The target is integration host factor subunit beta from the PVC group.

Target sequence: MTKRNLANRIAKETGLTQQQVLTVIQKTLDSMVEALREGQTIEFRNFGVFDVRERRPRVGRNPHKPDQVVVIPQQKVVRFRPGKTMRDMFRPN

Starting minibinder sequence: ESEFYRAWRAGKVAEIEVYPAEDGVSQYAEGFDENGKFLAIHKIKPDDEFVSIVDLTAVLAKKVNQ

Predicted structure:
Amino acid sequence: MTKRNLANRIAKETGLTQQQVLTVIQKTLDSMVEALREGQTIEFRNFGVFDVRERRPRVGRNPHKPDQVVVIPQQKVVRFRPGKTMRDMFRPN
Amino acid sequence: ESEFYRAWRAGKVAEIEVYPAEDGVSQYAEGFDENGKFLAIHKIKPDDEFVSIVDLTAVLAKKVNQ
């Protein structure tokens, strides 16, 4: 499912136009990025939690080319922790 | 299907961490269990026309690091 397909589905269910829905989705994403850049945690109950961590520089390897050493610089890591409801949707029971 | 996605669909992934790859266009997504044990890694290209939560997280990680 693409962002455009999602917007079309929501528009049909809400009576909004597809463009109105796309605007809301994009503003939501932009707001999430700004909050994450500020170090805030974004929690969606029954869905999951987004936050940012900083990883120190390290030496890694490309899993497809393990004989090649790669320097991974200090960078921000976006972490998503799916909530119990979300994880339970995927389990076979 | 990758080991990452198999673990994800089995509900084993309690946490994913996404960060830029060295090629400047791709992202790595690492999956961990509830004890913090590494399960798998997957390489993706973030796309603003994302199709999954993993892709959404990669888009966020790309924009946060820009």
């Amino acid at each position: 499912m693409t962002k455009r397909n999602l917007a079309n589905r929501i528009a049909k269910e809400t009576g909004l136009t597809q463009q109105q829905v796309l605007t809301v989705i994009q503003k939501t994403l932009d707001s999430m990025v700004e909050a994450l850049r500020e170090g805030q945690t974004i929690e969606f109950r029954n869905f999951g939690v987004f936050d940012v961590r900083e990883r120190r520089p390290r030496v890694g390897r490309n899993p497809h080319k393990p004989d090649q050493v790669v320097v991974i610089p200090q960078q921000k890591v976006v972490r998503f922790r799916p909530g119990k409801t979300m994880r339970d949707m995927f389990r076979p029971n | 299907e990758s080991e990452f996605y198999r673990a994800w669909r089995a509900g084993k992934v309690a946490e994913i961490e996404v960060y830029p790859a060295e090629d400047g266009v791709s992202q790595y997504a690492e999956g961990f269990d509830e004890n913090g044990k590494f399960l798998a890694i997957h390489k993706i290209k973030p796309d603003d026309e994302f199709v999954s939560i993993v892709d959404l997280t990669a888009v966020l990680a790309k924009k946060v690091n820009q």

Every structure and every effect on binding described here is a computational prediction, not a measurement.

What does F50Q do to binding?

Prediction: It strengthens binding. In a binder loop, F50 rests against target K3, whereas glutamine only brushes target M1 and T2. A polar side chain may suit this spot beside the target's charged N-terminus better than an aromatic ring does. Binder I16 also loses its packing with target F80. The F50Q variant becomes the parent sequence, on which further substitutions are made.

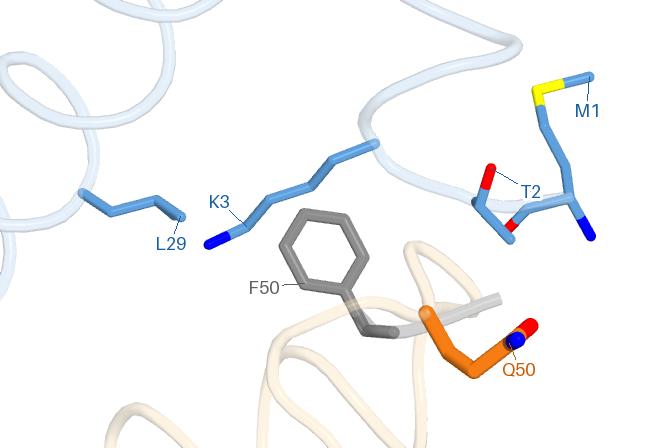
F50Q near target M1, T2 and K3, with the old side chain gray, the new one orange and target residues blue. Each close-up shows one of several predicted models, with close polar atoms joined by dashes; a bond that most other predictions lack is treated as absent in the text.

Does E34P reduce binding to the target?

Prediction: No, binding holds. Binder loop residue E34 forms a salt bridge with target R87, which proline only grazes. Binder V13 also loses its backbone hydrogen bond to R87, while binder L56 gains contact with target L29. The salt bridge appears dispensable, and the parent sequence stays as it is.

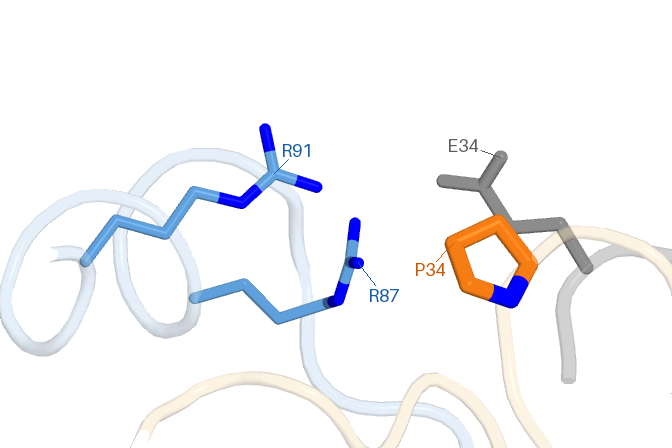
E34P beside target R87 and R91.

Can I order I41L without worrying about losing binding?

Prediction: Yes, binding should hold steady. I41, in the binder's third strand, leans on target P63, while leucine finds no lasting partner. Binder L56 again picks up target L29, so the lost contact may be either minor or compensated. The substitution is not carried forward.

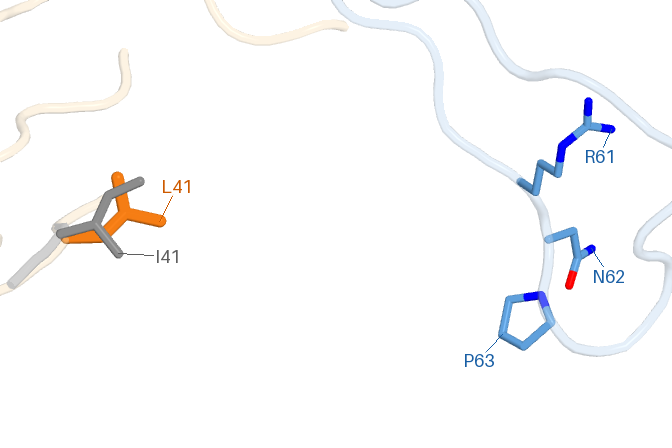
I41L with target R61, N62 and P63.

Would leaving A14I/K63E off the panel mean missing a better binder?

Prediction: No, binding declines. A14, in the binder's first strand, lightly touches target F80, R81, P82 and R87. Isoleucine presses on R87, and the backbone hydrogen bonds from binder G11 and V13 to that arginine disappear. Target F80 loses binder W8 and gains I16. In the binder's second helix, E63 keeps the lysine's contacts. Crowding at position 14 is plausible, but the pair does not isolate it.

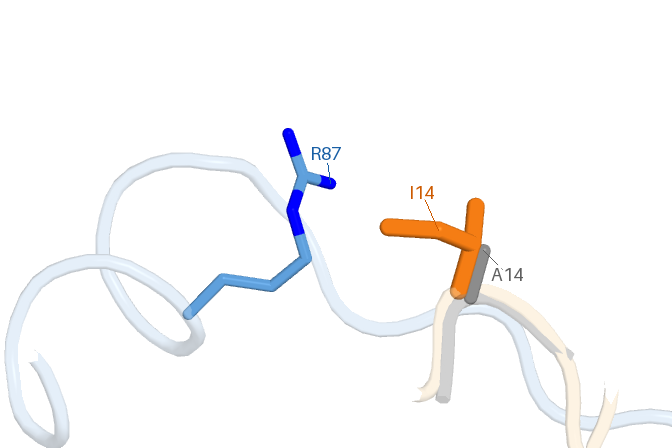
A14I next to target R87.

Is the E15L variant an improvement on the parent sequence?

Prediction: Yes, an improvement. E15, in the binder's first strand, lies against target R79 and R81 and forms a salt bridge with R79. Leucine gives up the bridge but still packs against both, perhaps because the hydrocarbon stems of arginines make a good surface for a nonpolar side chain. Binder P20 also gains packing and a backbone hydrogen bond with target Q75, and binder E30 gains a salt bridge with target R55. E15L joins F50Q in the parent sequence.

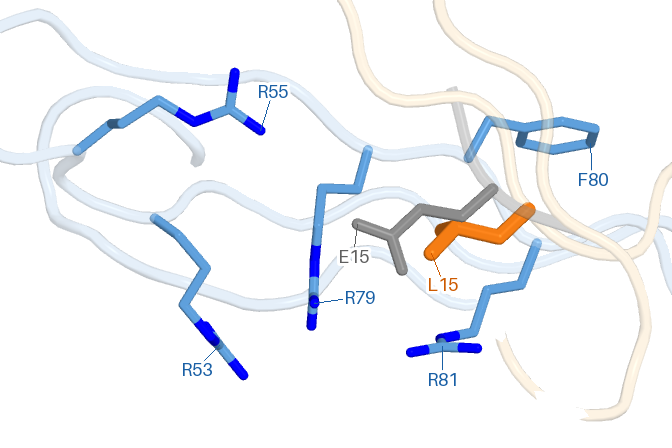
E15L among target R53, R55, R79, F80 and R81.

What does K63L do to binding?

Prediction: It weakens binding. Like lysine, leucine in the binder's second helix meets target V33 and makes a backbone hydrogen bond to target R37, so the local contacts do not explain the decline. Farther away, binder W8 shifts from target F80 to M86, and binder E22 and E30 let go of target V70 and R55, respectively. K63 stays.

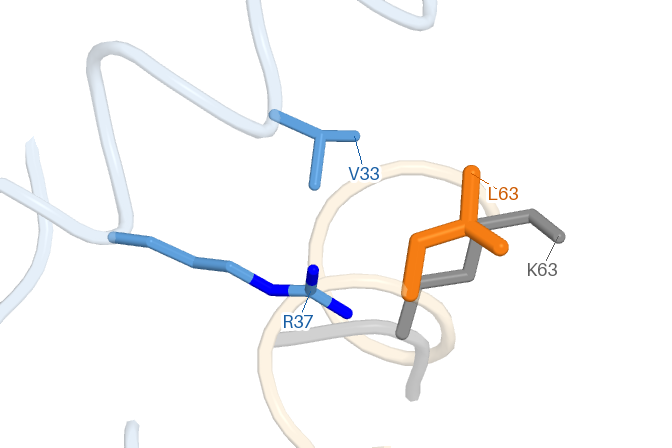
K63L alongside target V33 and R37.

Does I16W reduce binding to the target?

Prediction: Yes, it reduces it. I16, in the binder's first strand, pairs backbone to backbone with target F80. Tryptophan keeps that hydrogen bond and adds packing on F80, but binder W8 moves from F80 to target M86, and binder E22 loses target V70. The large ring may win its contact by displacing a more useful one.

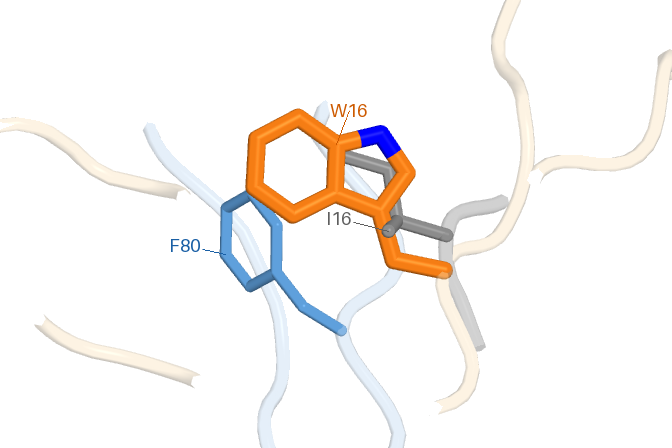
I16W beside target F80.

Can I order E49D and expect to keep binding?

Prediction: Yes, binding should be about the same. This binder loop position hydrogen-bonds to target K3 through both backbones, and aspartate preserves the bond along with the negative charge. Binder Y28 loses contact with target P63 at no evident cost. The parent sequence keeps E49.

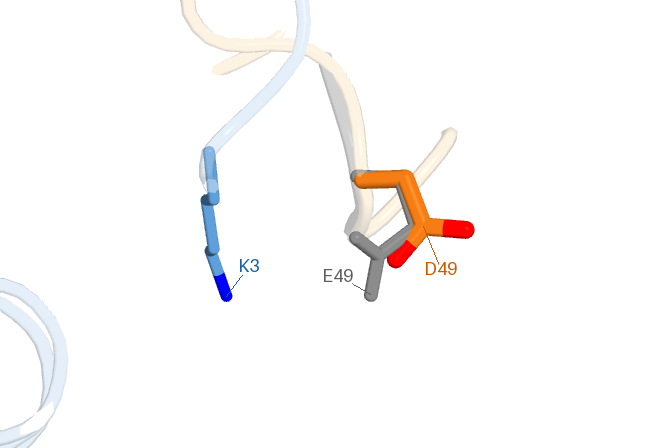
E49D with target K3.

If I drop V51L from the panel, do I miss a better binder?

Prediction: No, binding falls. Binder loop residue V51 nestles among target M1, T2, K3 and L6 and shares a backbone hydrogen bond with M1. Leucine retains only the packing with K3 and L6, and among other changes binder W8 again leaves target F80. The longer side chain may push the loop away from the target's N-terminus.

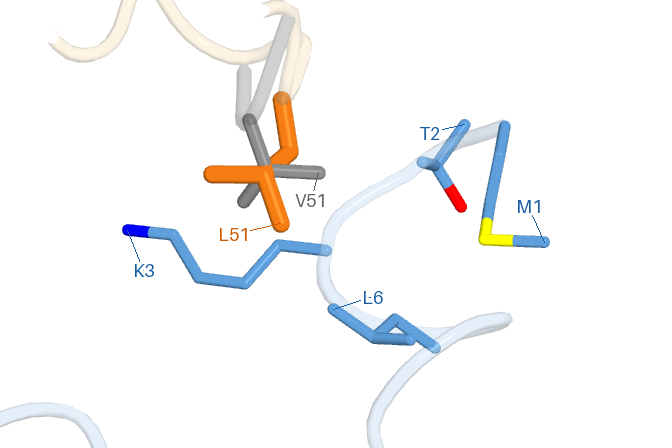
V51L among target M1, T2, K3 and L6.

Does the E34I variant improve on the parent sequence?

Prediction: No, the two are roughly equal. Isoleucine in this binder loop trades the salt bridge with target R87 for a glancing touch, and binder G11 loses its backbone hydrogen bond to the same arginine. As with proline, the charge at position 34 seems to count for little.

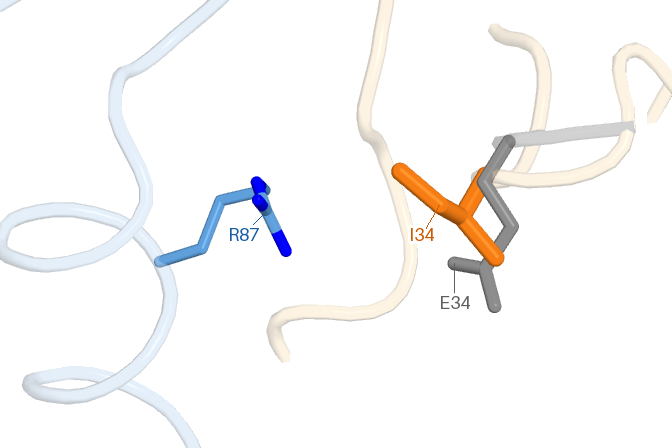
E34I near target R87.

What does E34Q/V51I do to binding?

Prediction: Nothing notable; binding holds steady. Binder Q34 also forgoes the salt bridge with target R87. Binder I51 keeps the backbone hydrogen bond with target M1 and packs against T2, K3 and L6, although neighboring binder Q50 loses its own bond to M1. Isoleucine, like valine, branches at the beta carbon, which may be why it is tolerated where leucine is not. Neither substitution is kept.

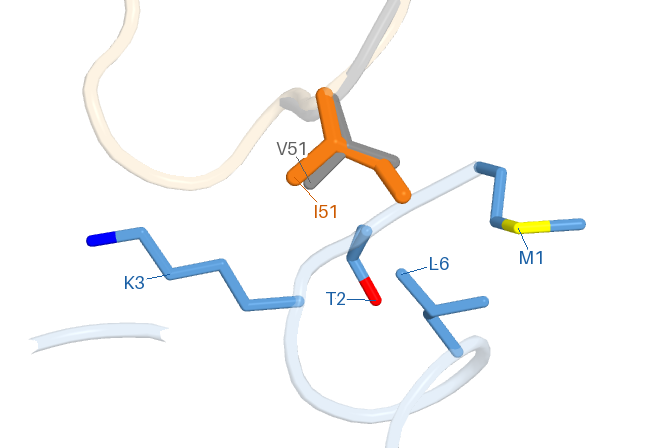
V51I with target M1, T2, K3 and L6.

Does A10P/L15Y reduce binding to the target?

Prediction: No, binding holds. Position 10, in the binder's first helix, only skims the target near F90 with either side chain. Binder Y15 lies against target R79 and R81 as leucine does, suggesting that a ring can also cover those arginines. Binder E17 gains a salt bridge with target R53, while binder E34 loses its own with target R87. The parent sequence is unchanged.

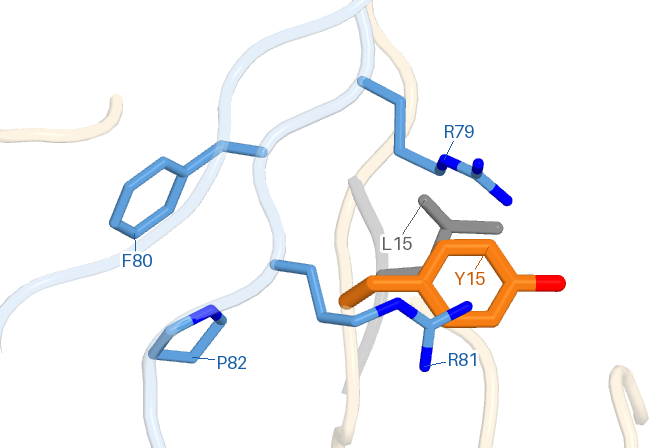
L15Y beside target R79, F80, R81 and P82.

Can I order E17Q/F32Y without worrying about losing binding?

Prediction: Yes, binding should improve. In the binder's first strand, Q17 keeps the glutamate's packing with target V77 and R79 but drops its salt bridge with target R55. Binder position 32, in the second strand, makes no persistent target contact before or after. These contacts do not explain the gain, and neither substitution can be credited alone. Both enter the parent sequence.

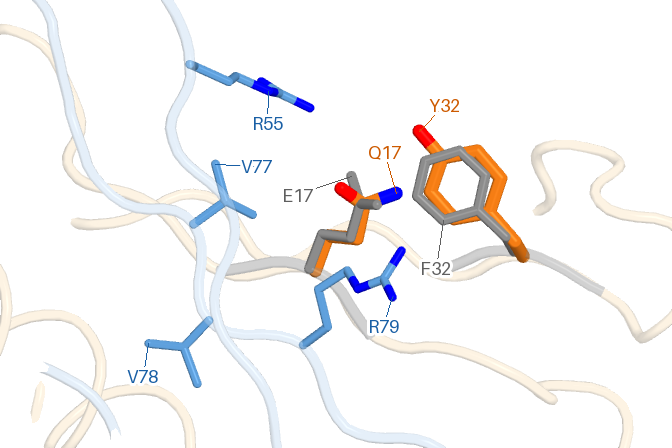
E17Q/F32Y with target R55, V77, V78 and R79.

Would skipping I16T mean missing a better binder?

Prediction: No, binding declines sharply. Threonine preserves the binder strand's backbone hydrogen bond with target F80, and binder T57 gains packing with target V78, so the contacts offer no clear cause. A smaller, polar residue may undermine the nonpolar packing that supports the strand. Taken with I16W, this suggests that both size and hydrophobicity matter here.

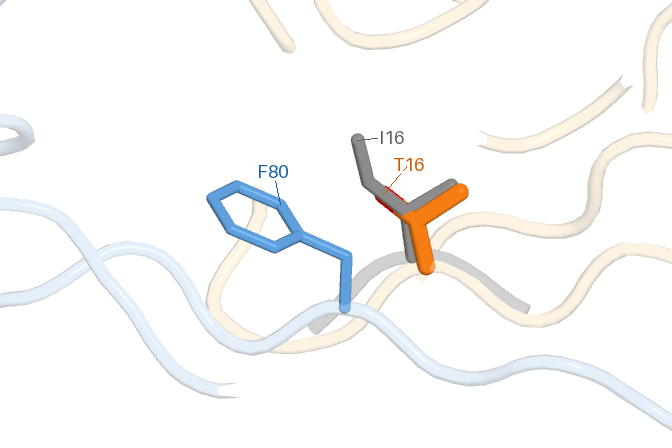
I16T next to target F80.

Is the A14L/I53V variant an improvement on the parent sequence?

Prediction: No, a large step backward. In the parent sequence, I53 of the second helix sits against target F47, F80 and M86, while binder A14 makes only light contact. The variant cannot be placed reliably on the target, so its contacts are unknown. Valine may underfill the hydrophobic patch, leucine may crowd position 14, or both.

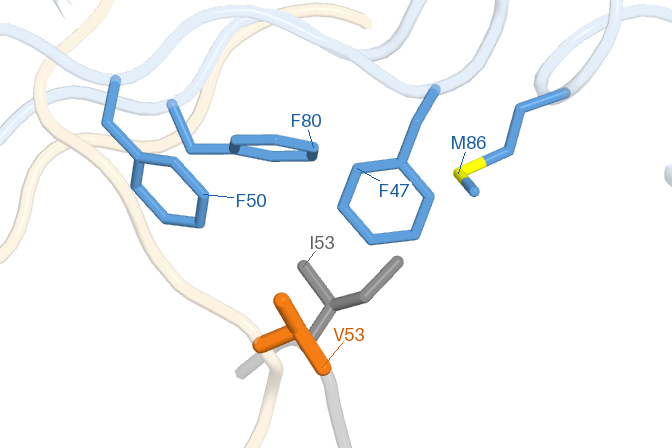
I53V with target F47, F50, F80 and M86, the variant overlaid on the earlier design's pose.

What does A14M/P20K do to binding?

Prediction: It weakens binding. Both positions lie in the binder's first strand. M14 presses on target R87, which loses its hydrogen bond with binder G11 and its salt bridge with binder E34. K20 keeps the proline's backbone hydrogen bond to target Q75 but not its packing. New contacts form with target V71 and I72, while binder W8 leaves target F80. Every variant that enlarges A14 has fared worse, though always with a second substitution present.

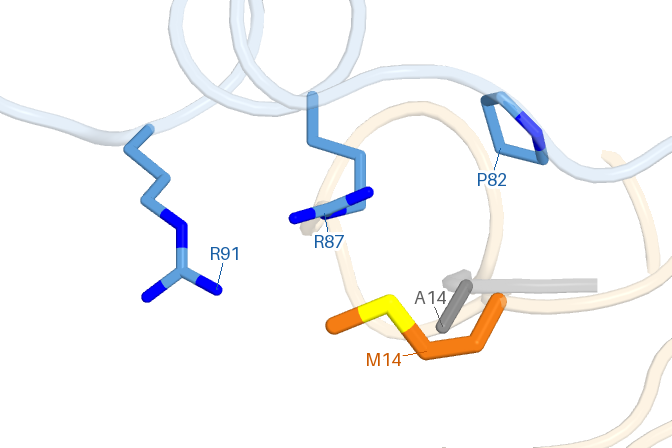
A14M near target P82, R87 and R91.

Does D48E reduce binding to the target?

Prediction: Yes, it reduces it greatly. Binder loop residue D48 holds target K3 through both a salt bridge and a backbone hydrogen bond. With glutamate, no trustworthy arrangement of the complex emerges. Since the charge is unchanged, the loop probably depends on aspartate's shorter reach, either to meet K3 or to hold its own shape.

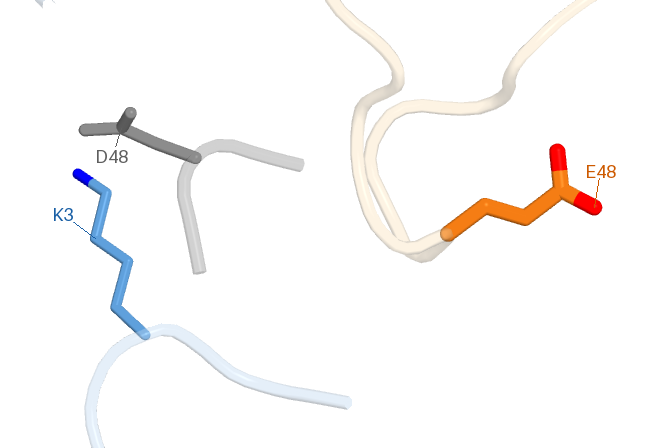
D48E with target K3, the variant superimposed on the earlier design's pose.

Can I order T57I and expect to keep binding?

Prediction: No, binding likely drops. T57, in the binder's second helix, only grazes target F50, V78 and F80. Isoleucine packs against V78 and F80, and other contacts appear, but binder W8 loses F80 and binder Q50 loses its hydrogen bond to target M1. As with I16W, extra bulk near target F80 may disturb an existing fit.

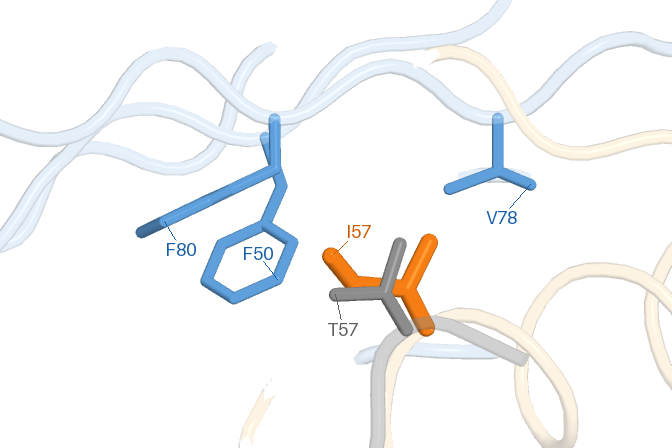
T57I among target F50, V78 and F80.

The best design overall is E15L/E17Q/F32Y/F50Q, which has a confidently modelled interface and is predicted to bind far better than the starting minibinder.

Final sequence: ESEFYRAWRAGKVALIQVYPAEDGVSQYAEGYDENGKFLAIHKIKPDDEQVSIVDLTAVLAKKVNQ

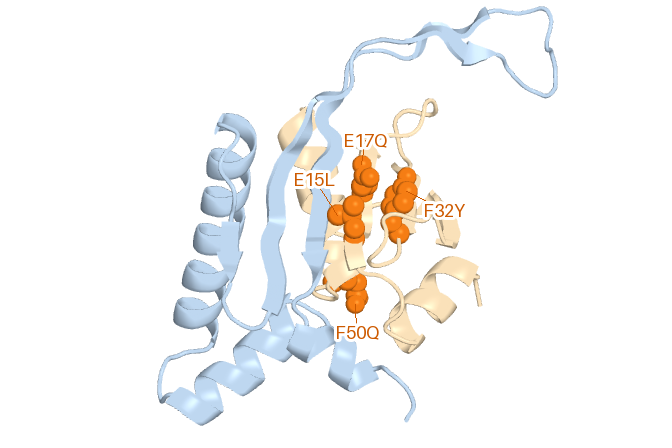
The final complex, with the target pale blue, the binder pale orange and side chains that differ from the start as orange spheres.

What, then, does this target want from a binder? The predictions favor a strand that pairs with the target's own, binder I16 and V18 bonding to the backbone of target F80 and V78. Nonpolar packing surrounds it: binder W8 on target F80 and P82, binder I53 on target F47, F80 and M86, and binder L60 and V64 along the target helix bearing L36. For the loop that holds target M1 to K3, they favor aspartate at binder position 48, glutamine over phenylalanine at 50, and valine or isoleucine at 51.

Although the target is rich in arginine, the predictions do not reward every salt bridge. Leucine or tyrosine serves at binder position 15, glutamine serves at 17 in the company of Y32, and position 34 accepts several uncharged residues. They argue against lengthening D48, placing leucine at 51 or 63, making I16 polar or much larger, and putting isoleucine at 57. Less certainly, they also disfavor enlarging A14 or shrinking I53. Many of the poorer variants separate binder W8 from target F80, so a new contact is probably not worth having if it costs that one.